# Fitting a Minibinder to a CYTH Domain

A methionine juts from a helix of our target, where two valines and an aspartate of the starting binder gather around it. The target is a CYTH domain-containing protein from the Terrabacteria group, and the binder has 65 residues. All structures and outcomes here are a model's predictions, plausible but untested by experiment.

Target sequence: MSNAIEIEAKALVRKEDYEKLAALFPKGKKISQTNYYIDSESRDLAQEGIALRVREKEGAYEMTLKTPLSEGLLEKNCPIDPEDFQSLLKKGLFPKNDIARFLTMLDFDVDTLRILTSLSTDRIDVPYEGGLLSLDKNEYSSQTDYEIEFEYNNLEGAQKLLRGLLQKEGIPCELSTSTKGGRAMKAIGK

Starting binder: MFEDEINGLRVLAFRIDDNDDPDEPGLYRVEVEKRDGDEWVLVPDDGFVFTVISDRDKNYRDSDF

Structure prediction before any mutation:
Amino acid sequence: MSNAIEIEAKALVRKEDYEKLAALFPKGKKISQTNYYIDSESRDLAQEGIALRVREKEGAYEMTLKTPLSEGLLEKNCPIDPEDFQSLLKKGLFPKNDIARFLTMLDFDVDTLRILTSLSTDRIDVPYEGGLLSLDKNEYSSQTDYEIEFEYNNLEGAQKLLRGLLQKEGIPCELSTSTKGGRAMKAIGK
Amino acid sequence: MFEDEINGLRVLAFRIDDNDDPDEPGLYRVEVEKRDGDEWVLVPDDGFVFTVISDRDKNYRDSDF
Repeated sequence: MSNAIEIEAKALVRKEDYEKLAALFPKGKKISQTNYYIDSESRDLAQEGIALRVREKEGAYEMTLKTPLSEGLLEKNCPIDPEDFQSLLKKGLFPKNDIARFLTMLDFDVDTLRILTSLSTDRIDVPYEGGLLSLDKNEYSSQTDYEIEFEYNNLEGAQKLLRGLLQKEGIPCELSTSTKGGRAMKAIGK
Repeated sequence: MFEDEINGLRVLAFRIDDNDDPDEPGLYRVEVEKRDGDEWVLVPDDGFVFTVISDRDKNYRDSDF
């Protein structure tokens, strides 16, 4: 299990550039995952800076709540069995777990929370320069984007090494601060 | 201890594990207070919420979310 905090740089790239990078690493480890993003229709969680998702990966489901505080990030992870996930997805029945208890204590109505959208990722993981390079093909709301992430032990090194790789391959580099969840939610509007 | 105001309530987080390393994730007890006039009043809780809070520098953000 990785640590709760990642240090990374990332860039959105064009399809052709993604394909060029993937061809450089034909033996990279392939992983598929889907993120399901949860909020109310009025975005009650997002209005408070709170993010909530379920990630499906290798047949397992994990719900994660992230609540920013002034000096840190409150994170809660709960495993979700497949039956509870299907009930949430199909019937809007929020699991009776510690995340539900916490949100209720904060005066959120969990009965209004729904999976609003999803983002599926085909990822290629490649050990690179002492870090982890991830080549992501993301699909959400009938659109596709391509994202290169480089996890490293410090931010400045992550940015430098990622820029260097993209520059060496002749790929335009525009480092990004957007999140997968942010893009997925923006794509459905409101 | 960390704090913020969320949905009109005050959320307070207190580290409760023995780990002194501020750069490692920690176990925190969380308390919630509601506004009552000009004062914050503790919301009664029959148990407390265990939360793993990242103590890593706020300059790093998990962007894979």

Each candidate modifies the incumbent, the best design so far. Swapped residues always belong to the binder, and the partners they touch belong to the target.

## Candidate 1

Problem: What follows from swapping leucine 9 to arginine and valine 43 to isoleucine?

Solution: Predicted affinity is far higher, and both swaps carry forward. Leu9 only rests against Leu106. Arg9 keeps that contact, hydrogen-bonds to the Met105 backbone and forms a salt bridge with Asp107. Ile43, like valine, lies against Met105. Arginine's long stem and charged tip plausibly explain the gain, though neither swap is tested alone.

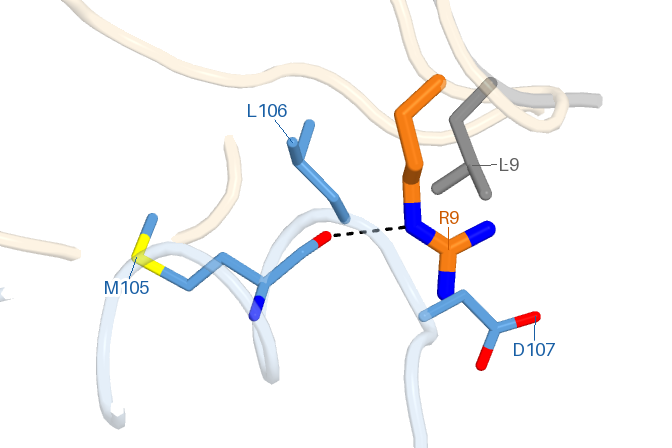
Leucine 9 (gray) to arginine (orange), with target Met105, Leu106 and Asp107 in blue. Each close-up shows one of several predicted models, with close polar atoms joined by dashes; the text counts only contacts that most of the models share.

## Candidate 2

Problem: What about asparagine 7 to leucine, with leucine 27 to valine?

Solution: The pair is predicted to be severely damaging, so the incumbent stays. Leu7 still touches Glu48 and Phe108, but its side chain cannot replace asparagine's hydrogen bonds to the Leu106 and Asp107 backbone. Val27 loses contact with Asn3. Either loss may contribute.

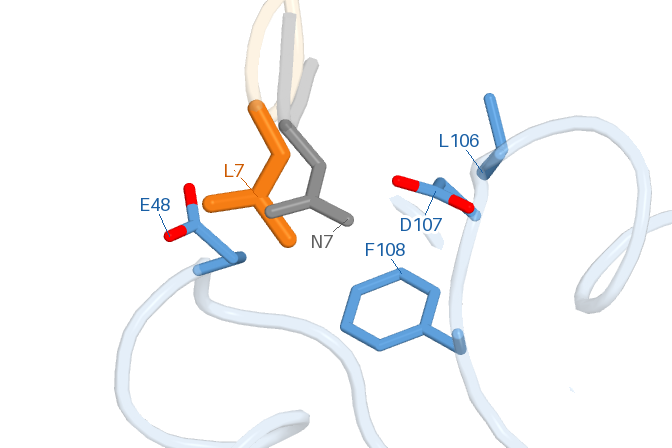
Asparagine 7 to leucine, beside target Glu48, Leu106, Asp107 and Phe108.

## Candidate 3

Problem: How do two loop swaps, proline 25 to isoleucine and aspartate 62 to isoleucine, fare?

Solution: They are predicted to be tolerated, without displacing the incumbent. Ile25 adds Ala4 to its Ile5 contact, while Ile62 gives up a salt bridge with Lys66. Perhaps gain and loss cancel.

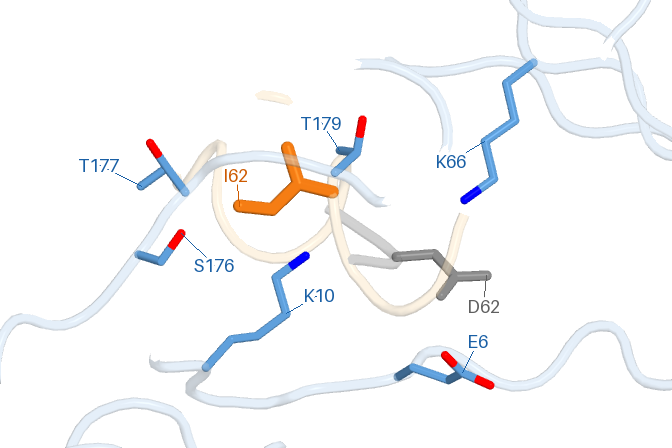
Aspartate 62 to isoleucine, with target Glu6, Lys10 and Lys66.

## Candidate 4

Problem: Suppose we change phenylalanine 2 to arginine and tyrosine 60 to methionine?

Solution: Predicted affinity is about the same, and neither swap is kept. Arg2 still leans on Leu69 and trades packing against Glu71 for a hydrogen bond to its backbone. Residue 60 moves from Ile5 and Ile7 to Leu155, apparently an even exchange.

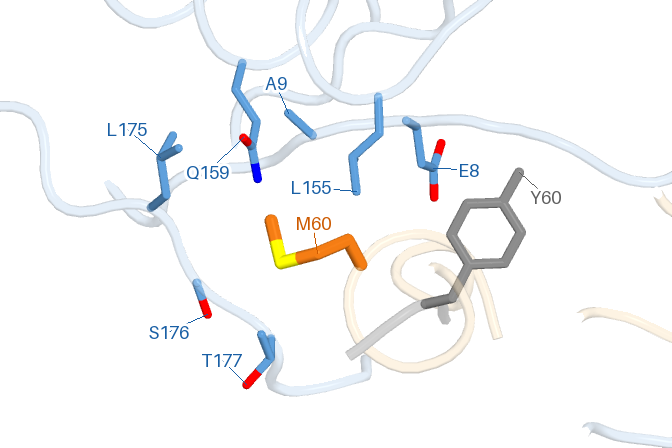
Tyrosine 60 to methionine, old binder overlaid on the new pose, with target Glu8, Leu155 and Thr177.

## Candidate 5

Problem: Where do arginine 9 to serine and tyrosine 60 to phenylalanine lead?

Solution: This candidate is inferior by the score and is dropped. Short Ser9 loses the Asp107 salt bridge and the hydrogen bond to Met105. Binder Lys34 picks up both, seemingly without making up the difference. Phe60 shifts to Leu155, so the cause is not isolated.

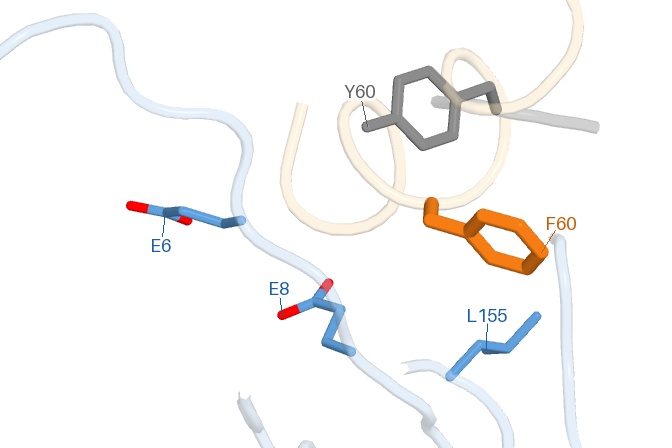
Tyrosine 60 to phenylalanine, old binder overlaid on the new pose, with target Glu6, Glu8 and Leu155.

## Candidate 6

Problem: What do you expect from phenylalanine 48 to leucine and serine 54 to proline?

Solution: Together they are predicted to stabilize the complex, giving a new incumbent. Leu48 meets the same helix residues as before: Asp98, Arg101, Phe102 and Met105. Pro54, like serine, only grazes Glu71 and Gly72. The contacts leave the gain unexplained, though proline may stiffen its loop or leucine fit more comfortably.

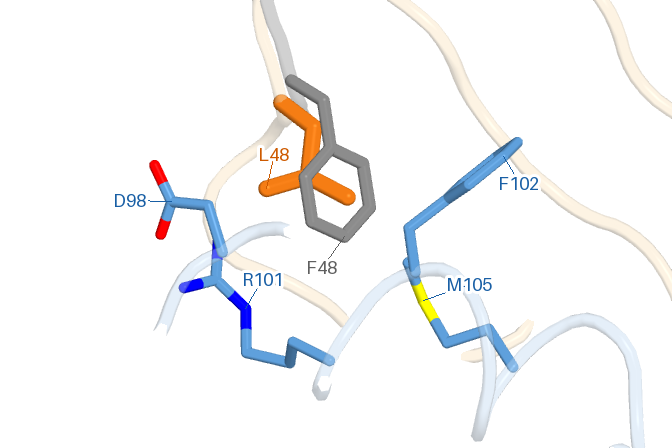
Phenylalanine 48 to leucine, against target Asp98, Arg101, Phe102 and Met105.

## Candidate 7

Problem: What comes of two strand swaps, isoleucine 6 to leucine and threonine 51 to lysine?

Solution: The candidate is level by the score, so the incumbent remains. Leu6 keeps Glu48, leaves Leu69 and reaches Ile50, Thr67 and Leu106. Lys51 preserves the backbone pairing with Glu75. Notice that touching more residues need not improve a design.

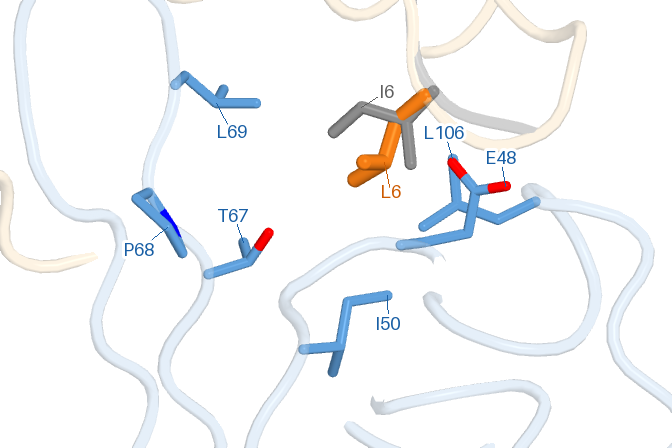
Isoleucine 6 to leucine, among target Glu48, Ile50, Thr67, Leu69 and Leu106.

## Candidate 8

Problem: How about arginine 56 to aspartate and tyrosine 60 to arginine?

Solution: Predicted affinity hardly moves, and the incumbent stands. In this incumbent, neither loop position holds a lasting contact. Asp56 finds none either, and Arg60 merely brushes Ile7 and Leu155, which may be why the new charges matter little.

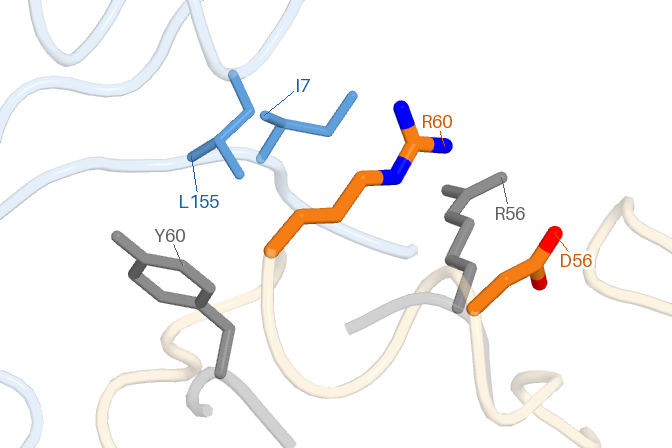
Tyrosine 60 to arginine and arginine 56 to aspartate, old binder overlaid on the new pose, with target Ile7 and Leu155.

## Candidate 9

Problem: What happens on swapping phenylalanine 2 to lysine and aspartate 45 to serine?

Solution: The pair is predicted to be neutral and is not adopted. Lys2 loses Glu71 but holds Leu69, presumably through its hydrocarbon stem. Ser45 stays against Met105 and forfeits a salt bridge with Arg101, which therefore looks dispensable.

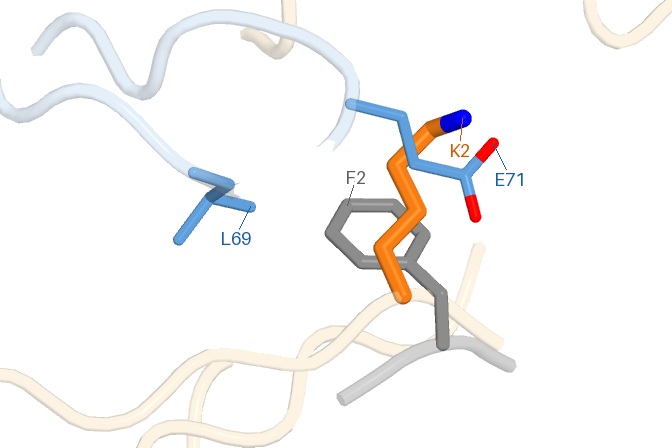
Phenylalanine 2 to lysine, beside target Leu69 and Glu71.

## Candidate 10

Problem: And isoleucine 53 to phenylalanine, with arginine 56 to lysine?

Solution: By the score it is roughly a tie, leaving the incumbent in place. Phe53 exchanges packing with Ile5 and Leu73 for Glu75 but retains the backbone hydrogen bond to Leu73, possibly the more important interaction. Lys56, like arginine, has no settled partner.

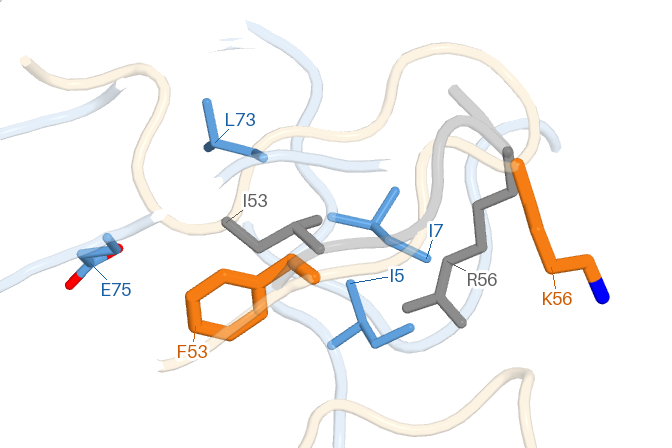
Isoleucine 53 to phenylalanine and arginine 56 to lysine, with target Ile5, Ile7, Leu73 and Glu75.

## Candidate 11

Problem: What results from arginine 9 to glutamate and isoleucine 43 to tyrosine?

Solution: Predicted affinity is far lower, and both are discarded. Glu9 puts a negative charge beside Asp107, probably turning attraction into repulsion. Tyr43 still touches Met105, but binder Leu48 no longer does, and binder Val30 and Val32 also lose hydrophobic contacts. Both swaps may share the blame.

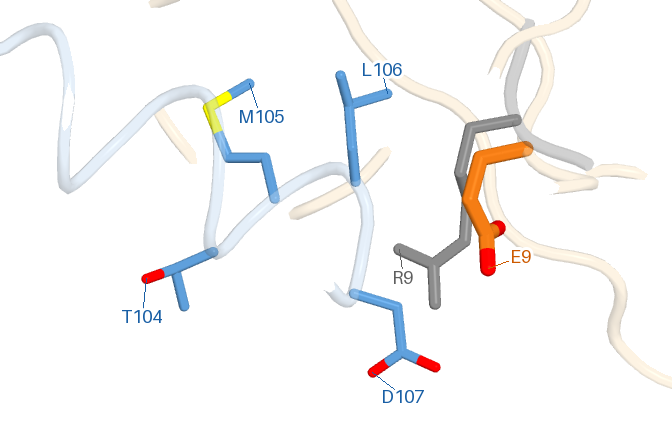
Arginine 9 to glutamate, near target Thr104, Met105, Leu106 and Asp107.

## Candidate 12

Problem: How does the binder take isoleucine 43 to phenylalanine and proline 54 to asparagine?

Solution: These swaps are predicted to destabilize the complex, so the incumbent holds. The contacts offer no explanation: residue 43 still meets Met105, and residue 54 still skims Glu71 and Gly72. The ring may be too bulky, or the loop may miss proline's rigidity.

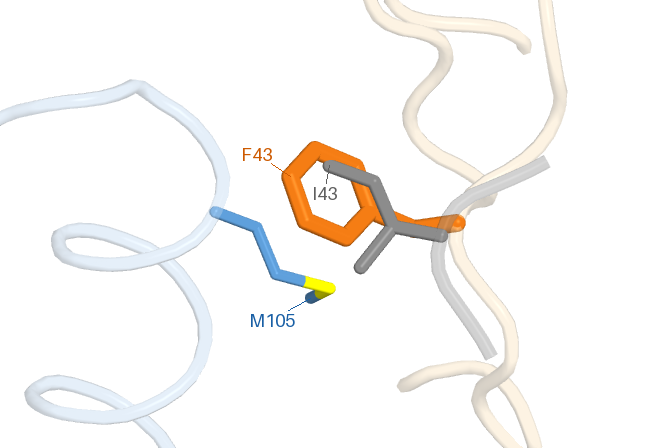
Isoleucine 43 to phenylalanine, beside target Met105.

## Candidate 13

Problem: What if we swap phenylalanine 50 to tyrosine and arginine 56 to leucine?

Solution: The result is inferior by the score and is set aside. Tyr50 keeps Leu74, Lys76 and Phe102 but loses Glu75, and its hydroxyl may suit this largely oily patch poorly. Residue 56 has no regular partner before or after, making tyrosine the likelier cause.

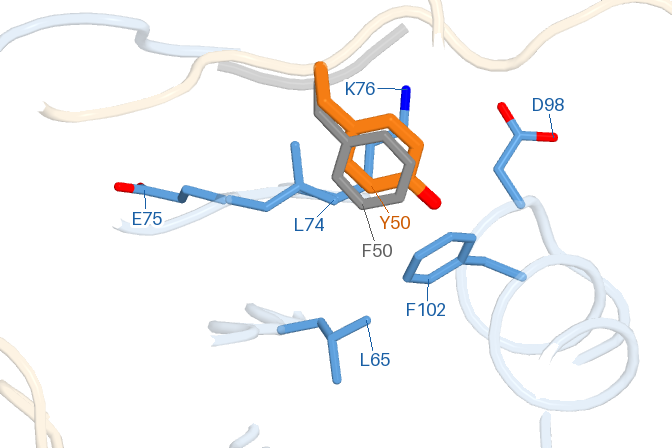
Phenylalanine 50 to tyrosine, among target Leu74, Glu75, Lys76 and Phe102.

## Candidate 14

Problem: What do phenylalanine 2 to leucine and aspartate 57 to tyrosine bring?

Solution: They are predicted to be advantageous, and this candidate becomes the incumbent. Leu2 keeps the contacts with Leu69 and Glu71. Where Asp57 touches Leu155, Tyr57 lies against Ile5 and Ile7. A ring covering those hydrophobic side chains could explain the gain, although the swaps are not separated.

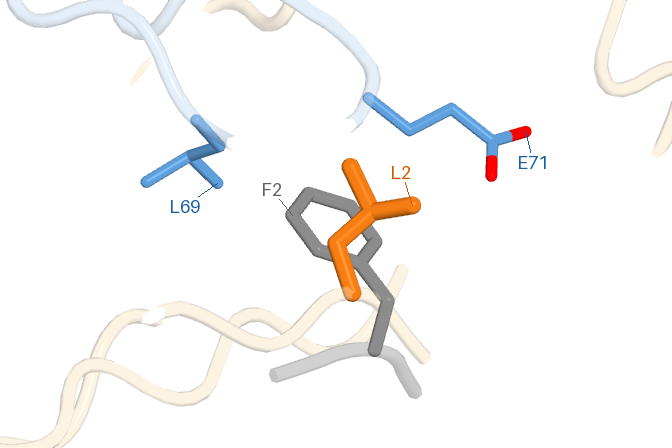
Phenylalanine 2 to leucine, beside target Leu69 and Glu71.

## Candidate 15

Problem: How do aspartate 45 to serine and tyrosine 60 to arginine fare together?

Solution: Predicted affinity is essentially unchanged, and the incumbent stays. Ser45 again keeps Met105 and sheds the Arg101 salt bridge. Arg60 leaves Glu8, Leu155 and Thr177 for contact with Ile5 and a salt bridge with Glu75. Binder Arg61 loses its own bridge to Glu75, so one arginine seems to replace another.

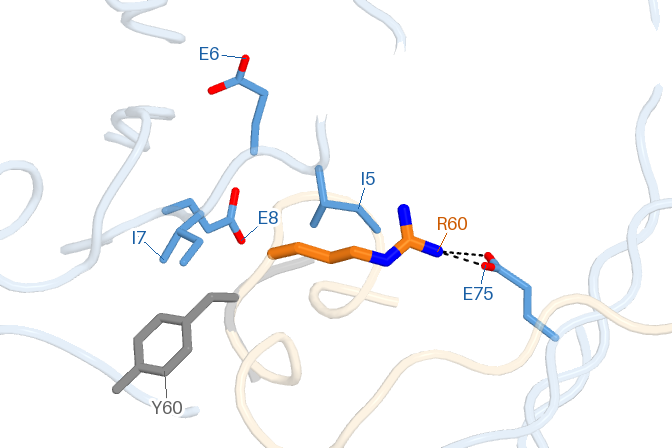
Tyrosine 60 to arginine, old binder overlaid on the new pose, with target Ile5, Glu8 and Glu75.

## What this target wants

The best design is candidate 14, far superior to the start by the score. It carries Leu2, Arg9, Ile43, Leu48, Pro54 and Tyr57.

Final binder: MLEDEINGRRVLAFRIDDNDDPDEPGLYRVEVEKRDGDEWVLIPDDGLVFTVIPDRYKNYRDSDF

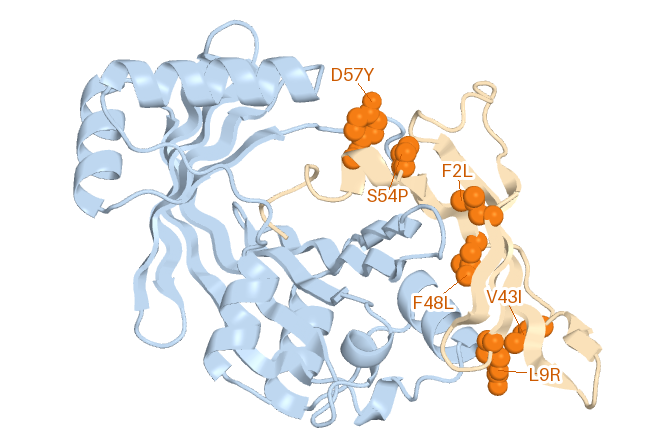
The final complex, target pale blue and binder pale orange, with side chains that differ from the start as orange spheres.

At the target's Met105 to Asp107 stretch, the predictions favor hydrogen-bond donors and a long positive side chain, supplied by binder Asn7 and Arg9. Over target Leu74, Phe102 and Met105, they favor a hydrophobic face of binder Val30, Val32, Ile43, Leu48 and Phe50. They also lean toward proline at binder position 54 and tyrosine at 57.

In the model, binder Thr51 and Ile53 pair backbones with a target strand. The unswapped tail also engages: binder Asp64 bridges to target Arg55, Arg123 and Lys180, and binder Phe65 nestles against target Ala51 to Arg53. Binder positions 2, 45, 56 and 60 appear permissive.

With the caution that every swap has a companion, the predictions disfavor a nonpolar residue at binder position 7, a short or acidic one at 9, an aromatic ring at 43 and an added hydroxyl at 50.